Designing a minibinder against a SnoaL-like protein

The target was a SnoaL-like domain-containing protein from Actinomycetes.

Target sequence: MSLSHDDKLAIQELSNSHTRHLDNHDVEAWAGCWVPDGQFIATYGTFTGHDAIKEFIRGHIAAGKEDGARHVMTNYVIEGDGDQATVYCLVVKLQVEEPPFIIASGVYNDVVVRTSDGWKFQSRQLDVDKGVFARAEQAAGALR

Starting binder sequence: MPKYFIKQIKYQFSDAVDAMKGAVNNGDVDVDEIDEDDLEEAIDLFLDAASDYLKELFPDIIENEDDAEDLIEEHYDDARDEFRDYVRELRRR

In silico complex, binder last:
Amino acid sequence: MSLSHDDKLAIQELSNSHTRHLDNHDVEAWAGCWVPDGQFIATYGTFTGHDAIKEFIRGHIAAGKEDGARHVMTNYVIEGDGDQATVYCLVVKLQVEEPPFIIASGVYNDVVVRTSDGWKFQSRQLDVDKGVFARAEQAAGALR
Amino acid sequence: MPKYFIKQIKYQFSDAVDAMKGAVNNGDVDVDEIDEDDLEEAIDLFLDAASDYLKELFPDIIENEDDAEDLIEEHYDDARDEFRDYVRELRRR
Repeated sequence: MSLSHDDKLAIQELSNSHTRHLDNHDVEAWAGCWVPDGQFIATYGTFTGHDAIKEFIRGHIAAGKEDGARHVMTNYVIEGDGDQATVYCLVVKLQVEEPPFIIASGVYNDVVVRTSDGWKFQSRQLDVDKGVFARAEQAAGALR
Repeated sequence: MPKYFIKQIKYQFSDAVDAMKGAVNNGDVDVDEIDEDDLEEAIDLFLDAASDYLKELFPDIIENEDDAEDLIEEHYDDARDEFRDYVRELRRR
């Protein structure tokens, strides 16, 4: 059975709320967007479960990477059935302090599942656009 | 010195540290088995990636601000120390 339009709206709200929680530095709400054994998959590693996901984002915030940050999510493609969906979207991370500029951009490819508490991430995969990470991936490959 | 440049320096070196920690977490680097010279070479590769990227992004600032390269180097060294501390903590386990 295909997703309803109401389901697609709710899934977009999940994704938008997730980034708004990050912009507000709300670690608990941000991590609460995943199922308990969900995964955040990033270039820097895979973090499984709420404890690992929270520890990652606390370090990220402590490094100042979310100071004055605001995320814009757009170009959604949502496909699935009544219980599970994939979500594609673009993310642009703005630095909104003097002057505002784009500090990063990327793509999310997510798997979301319906729960008794609404839609949650089973996995959220972030692929950051080329820059230091493309060069860092070459270095990591050389170490193997 | 523009605030957006300072923010980009901090962001890129923090990303480089995260990438190095990710390589350890993903099993690409075994901190107990890797030769120390290879580890230091890898650290330099990650940090050079951030430093070179910043210089490519902001050629006018590099040319026109006398302290720009010194500020990049300062964060380079801080990131190196941060990752070395991370490795040291892992090896104590």

All structures and binding outcomes below were computed, and none was measured by experiment.

Predicted binding after the first substitution, D18S, remained comparable to that of the starting design. In the binder's first helix, Asp18 had formed a salt bridge with target Lys65 and rested against target Tyr44. Serine only grazed Tyr44, which suggested that the salt bridge was dispensable here. The substitution was not kept.

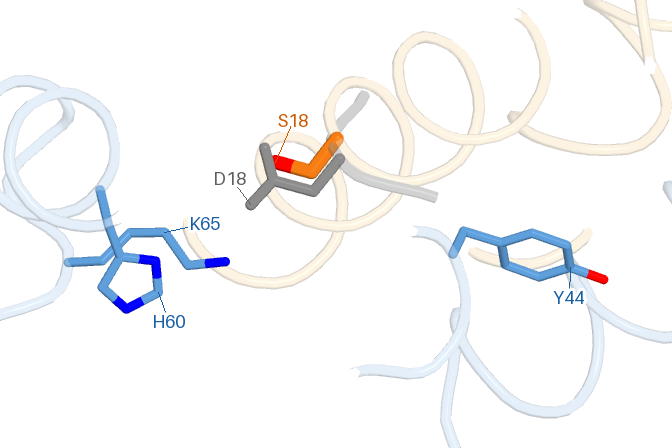
D18S, with the old side chain in gray, the new one in orange, and target Tyr44, His60 and Lys65 in blue. Throughout, dashed lines are the polar contacts of just the one model drawn; a bond that most other predictions lack is treated as absent in the text.

When A50W was put into the binder's second helix, predicted affinity held. Alanine had scarcely reached target Val132, whereas tryptophan lay against Val132, Phe133 and Ala136. There was room for a large ring, but the added contact brought no clear benefit, and the starting design stood.

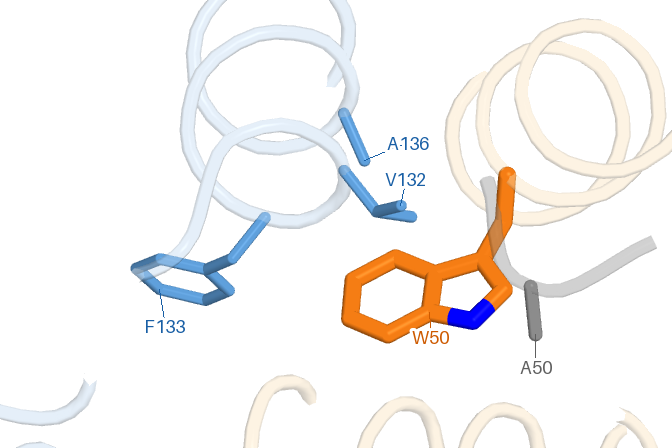
A50W beside target Val132, Phe133 and Ala136.

Taken on its own, Y11H appeared neutral in the prediction. Tyr11, in the binder's first helix, had touched target Lys65, Ile103 and Ala104, and the smaller histidine retained only Ile103. As in both earlier variants, binder Tyr4 left target Pro99 and binder Lys7 lost its hydrogen bond to the backbone of target Asp67, with no evident cost. Tyrosine stayed.

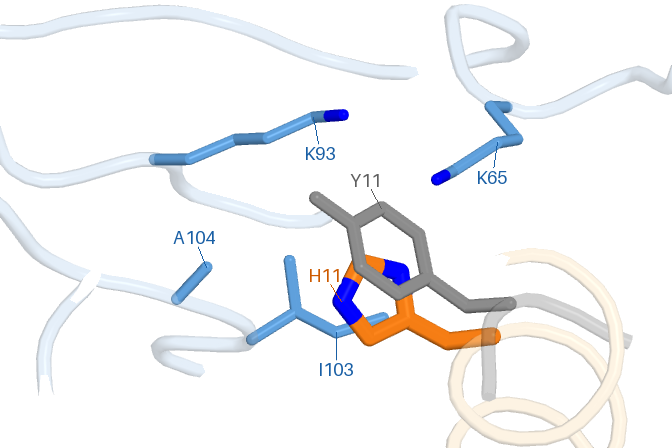
Y11H with target Lys65, Lys93, Ile103 and Ala104.

The A19F change seemed to help predicted binding greatly. Alanine in the binder's first helix had contacted only target Phe133, while phenylalanine also reached Val128 and Lys130, probably burying more nonpolar surface. The binder shifted as well: its Tyr11 hydrogen-bonded to the backbone of target Asp67, its Ala16 met target Phe133, and its Asp28 left a salt bridge with target Arg144 to sit near target Glu137. This became the best design so far.

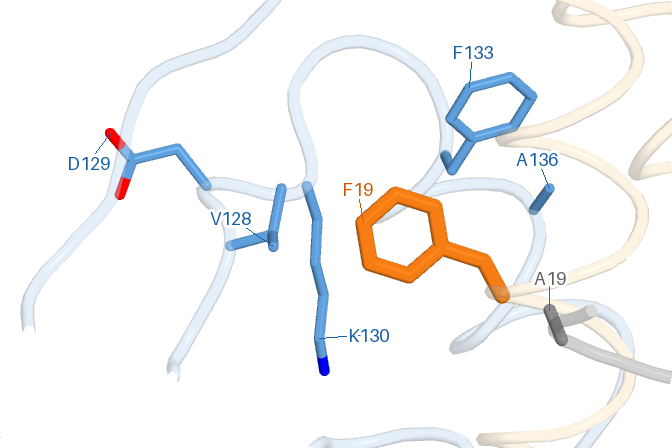
A19F among target Val128, Asp129, Lys130, Phe133 and Ala136.

The predicted effect of F46R, judged against the best design so far, was a large reduction in binding. From the binder's second helix, Phe46 had pressed against target Phe133, Ala136 and Glu137. With arginine the binder could not be placed reliably, so there were no new contacts to inspect. A charged group plausibly suited this largely nonpolar patch poorly, and Phe46 was retained.

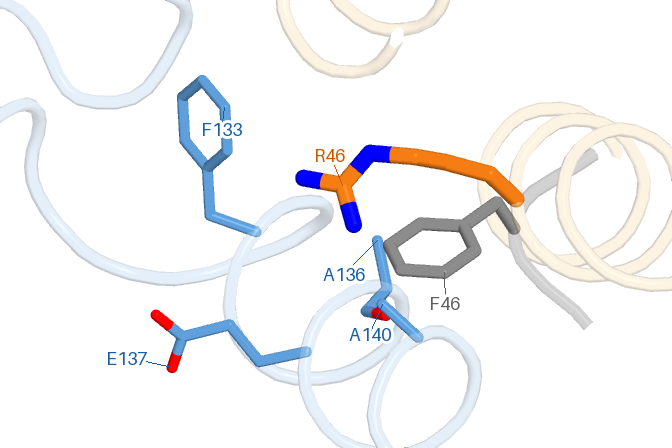
F46R with target Phe133, Ala136, Glu137 and Ala140.

Modelled binding after the paired substitutions Q12L and N25A improved. Both lay in the binder's first helix. Leucine settled against target Phe133, which glutamine had only brushed, while alanine exchanged asparagine's hydrogen bond to the backbone of target Thr43 for contact with Tyr44. Either new nonpolar contact could have contributed, and the pair was carried forward together.

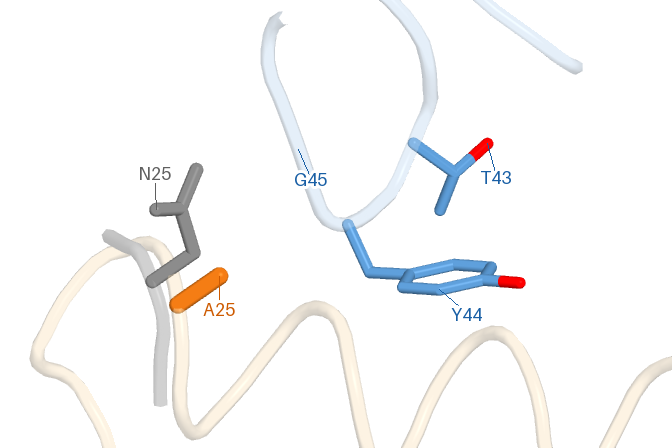
N25A near target Thr43, Tyr44 and Gly45.

When A49L went into the binder's second helix, predicted affinity fell. Alanine had sat against target Val132 and Phe133, whereas leucine met Val132, Arg135 and Ala136. Losses elsewhere included a hydrogen bond from binder Asn26 to target Glu137. The extra bulk may have disturbed the fit, and alanine was kept.

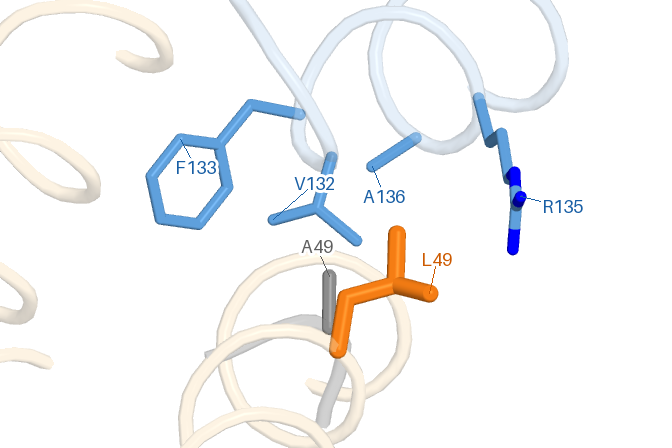
A49L beside target Val132, Phe133, Arg135 and Ala136.

By itself, Y4F appeared neutral for computed binding. Near the start of the binder's first helix, tyrosine had contacted target Pro99, and phenylalanine contacted both Pro99 and Phe101. The hydroxyl seemed unnecessary, but its removal offered no advantage and was not adopted.

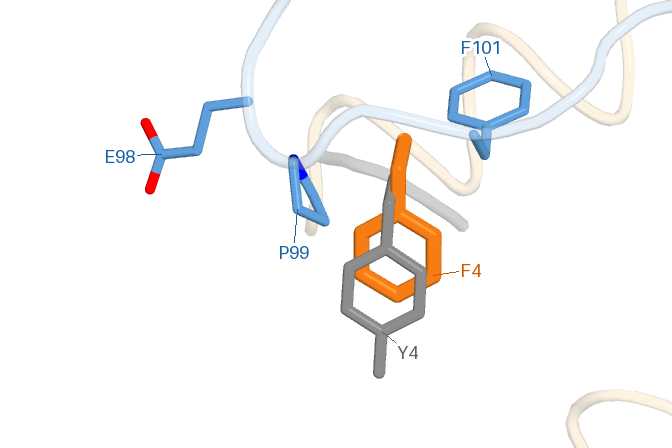
Y4F with target Glu98, Pro99 and Phe101.

The F19Y change seemed to hurt predicted binding severely. Binder Phe19 had nestled among target Thr43, Val128, Lys130 and Phe133. Tyrosine lost the Val128 contact, and binder Asn26 and Val29 parted from target Glu137 and Ala140, respectively. The site probably accommodated a hydroxyl poorly, so phenylalanine remained.

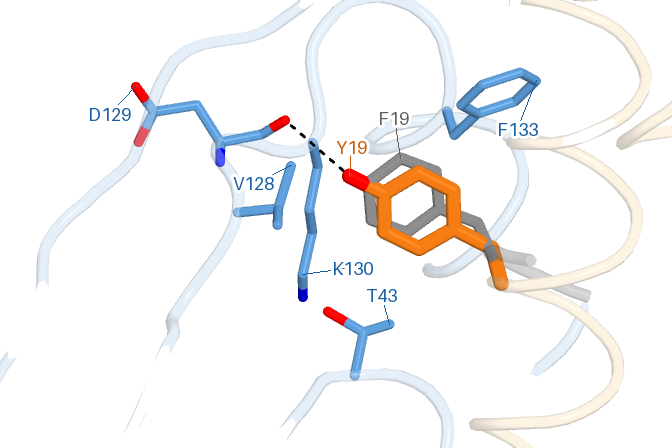
F19Y among target Thr43, Val128, Asp129, Lys130 and Phe133.

Against the best design so far, the computed effect of S14D was neutral. In the binder's first helix, aspartate leaned on target Lys65, which serine had hardly reached, and binder Lys10 gained a hydrogen bond to the backbone of target Ala63. Bringing opposite charges together gave no clear gain, perhaps because water screened them. Serine stayed.

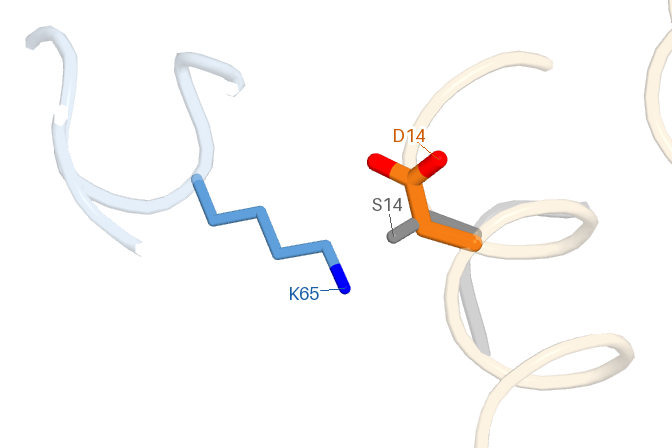
S14D beside target Lys65.

Predicted binding after K21I and Y53K together remained comparable. In the binder's first helix, isoleucine only skimmed target Tyr44, on which Lys21 had rested. In the second, lysine preserved the contact of Tyr53 with target Val132, possibly through its long hydrocarbon stem. Neither substitution was kept.

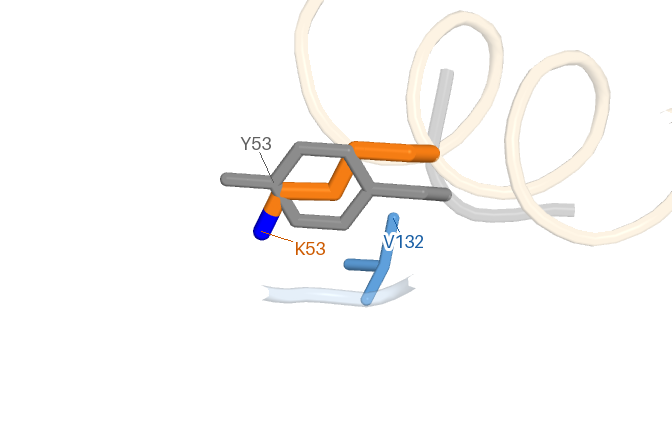
Y53K beside target Val132.

When Y53D was introduced, predicted affinity fell sharply. Binder Tyr53 had covered target Val132, but the aspartate variant yielded no dependable binding arrangement. Since lysine had been tolerated in the preceding pair, a ring did not seem essential. Aspartate's short reach, negative charge or weak helix preference were likelier causes, and it was discarded.

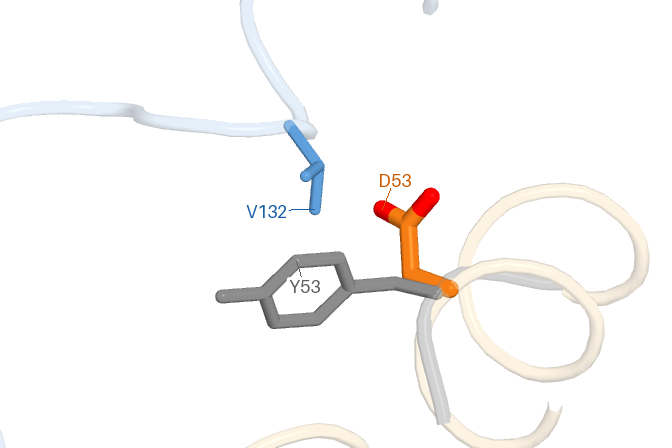
Y53D, laid onto the earlier design's pose, beside target Val132.

Taken alone, K10F appeared to favor binding in the prediction. Lys10, in the binder's first helix, had made no consistent contact with the target. Phenylalanine lay against the target loop at Gly64 and Lys65, where glycine's lack of a side chain may have let the flat ring approach the backbone. Although binder Tyr11 and Ile34 lost contact with target Gln95 and Arg144, respectively, this became the best design so far.

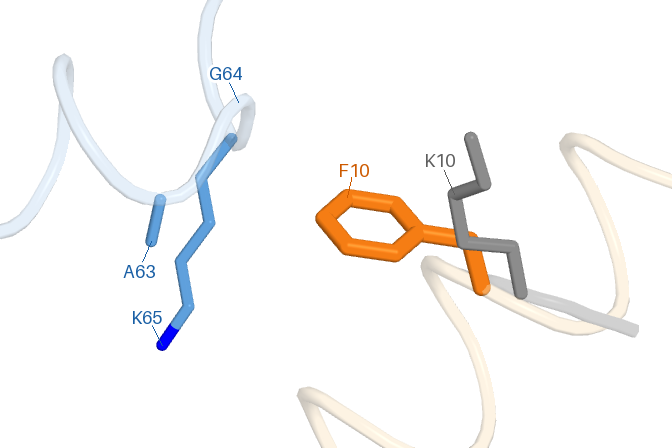
K10F with target Ala63, Gly64 and Lys65.

The A42I change seemed to do nothing for predicted binding. In the binder's second helix, isoleucine made fuller contact with target Ala140 and Leu143 than alanine had. However, binder Val29 lost Ala140 and binder Asp38 lost Leu143, so the larger residue may merely have redistributed the packing. It was not retained.

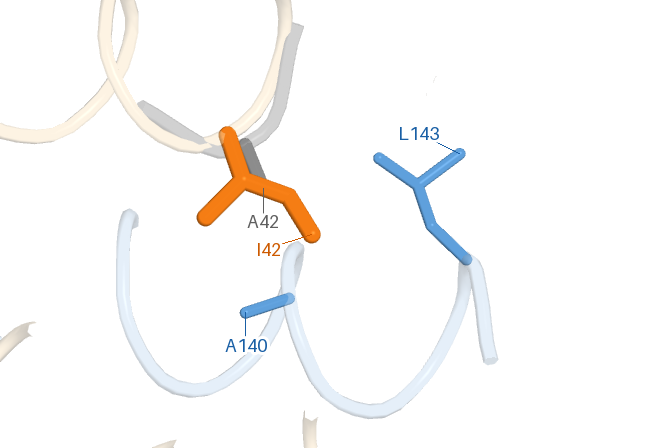
A42I beside target Ala140 and Leu143.

The modelled effect of D28K, relative to the best design so far, was an improvement. Asp28, in a binder loop, had placed its negative charge near that of target Glu137. Lysine rested against that glutamate, presumably relieving the repulsion. Farther away, binder Lys7 met target Glu97, and binder Tyr11 gained packing and a hydrogen bond with target Gln95. The substitution was carried forward.

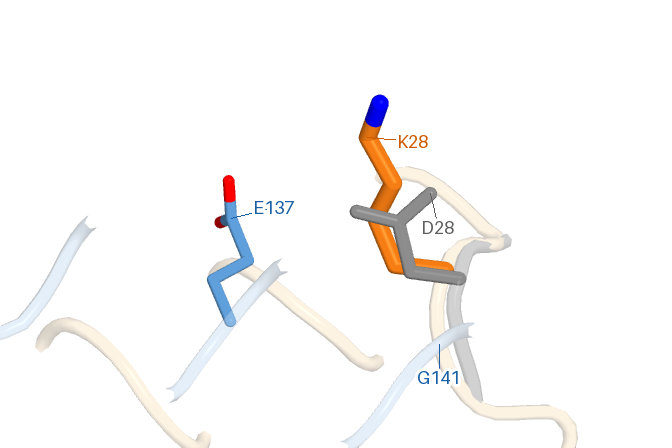
D28K near target Glu137 and Gly141.

Predicted binding after K21E deteriorated greatly. Binder Lys21 had lain against target Tyr44; glutamate found no lasting partner, and binder Ala25 lost Tyr44 too. Isoleucine had weakened the contact at position 21 without evident harm in an earlier pair, so the negative charge or the wider separation from Tyr44 may have been responsible. Lysine was kept.

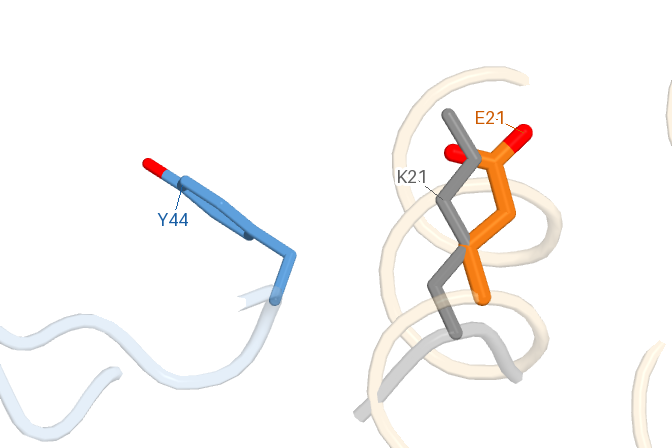
K21E beside target Tyr44.

When F19Y and E41M entered the binder together, predicted affinity fell steeply. In the second helix, methionine touched target Leu143 as glutamate had. Binder Tyr19 hydrogen-bonded to the backbone of target Val128 but lost phenylalanine's packing there, and binder Lys21 and Ala25 came away from target Tyr44. The earlier result for F19Y alone made tyrosine the likely cause, despite its hydrogen bond. Both substitutions were dropped.

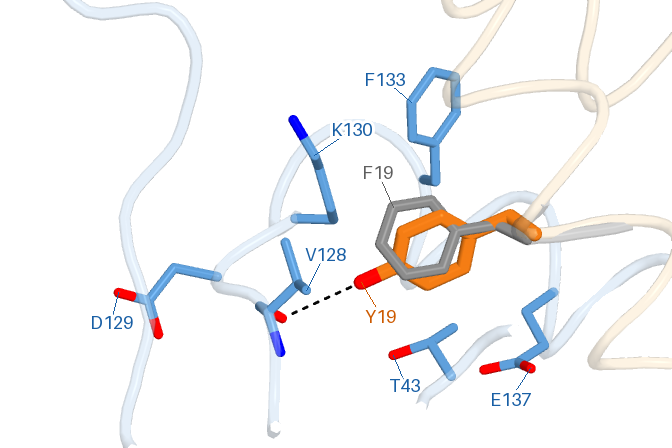
F19Y with target Thr43, Val128, Asp129, Lys130, Phe133 and Glu137.

The best design overall carried K10F, Q12L, A19F, N25A and D28K. Its interface was modelled with confidence, and it was predicted to bind far better than the starting design.

Final binder sequence: MPKYFIKQIFYLFSDAVDFMKGAVANGKVDVDEIDEDDLEEAIDLFLDAASDYLKELFPDIIENEDDAEDLIEEHYDDARDEFRDYVRELRRR

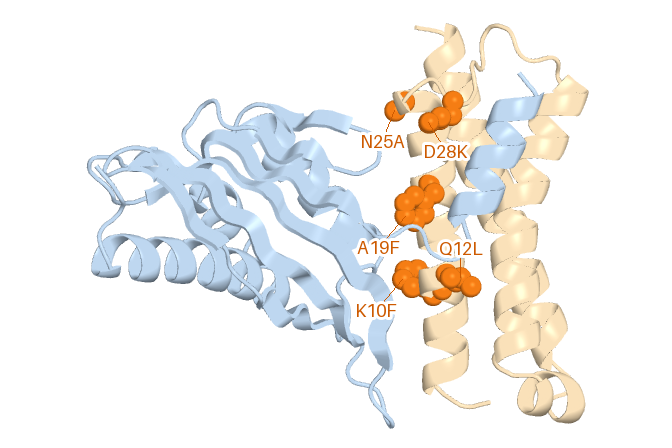
The final complex, with the target in pale blue, the binder in pale orange and the substituted side chains as orange spheres.

For this target, the predictions favored a binder that surrounded target Phe133 with nonpolar side chains: phenylalanine at binder positions 19 and 46, a small alanine at 49, and leucine at 12, though that leucine was introduced only alongside Ala25. Around this core, they favored an aromatic ring at binder position 10 against target Gly64 and Lys65, lysine at 28 beside target Glu137, a side chain at 53 long enough to reach target Val132, and continued contact from positions 21 and 25 with target Tyr44. They disfavored tyrosine at 19, arginine at 46, leucine at 49 and acidic residues at 21, 28 and 53, while extra bulk at 42 or 50 brought no predicted gain.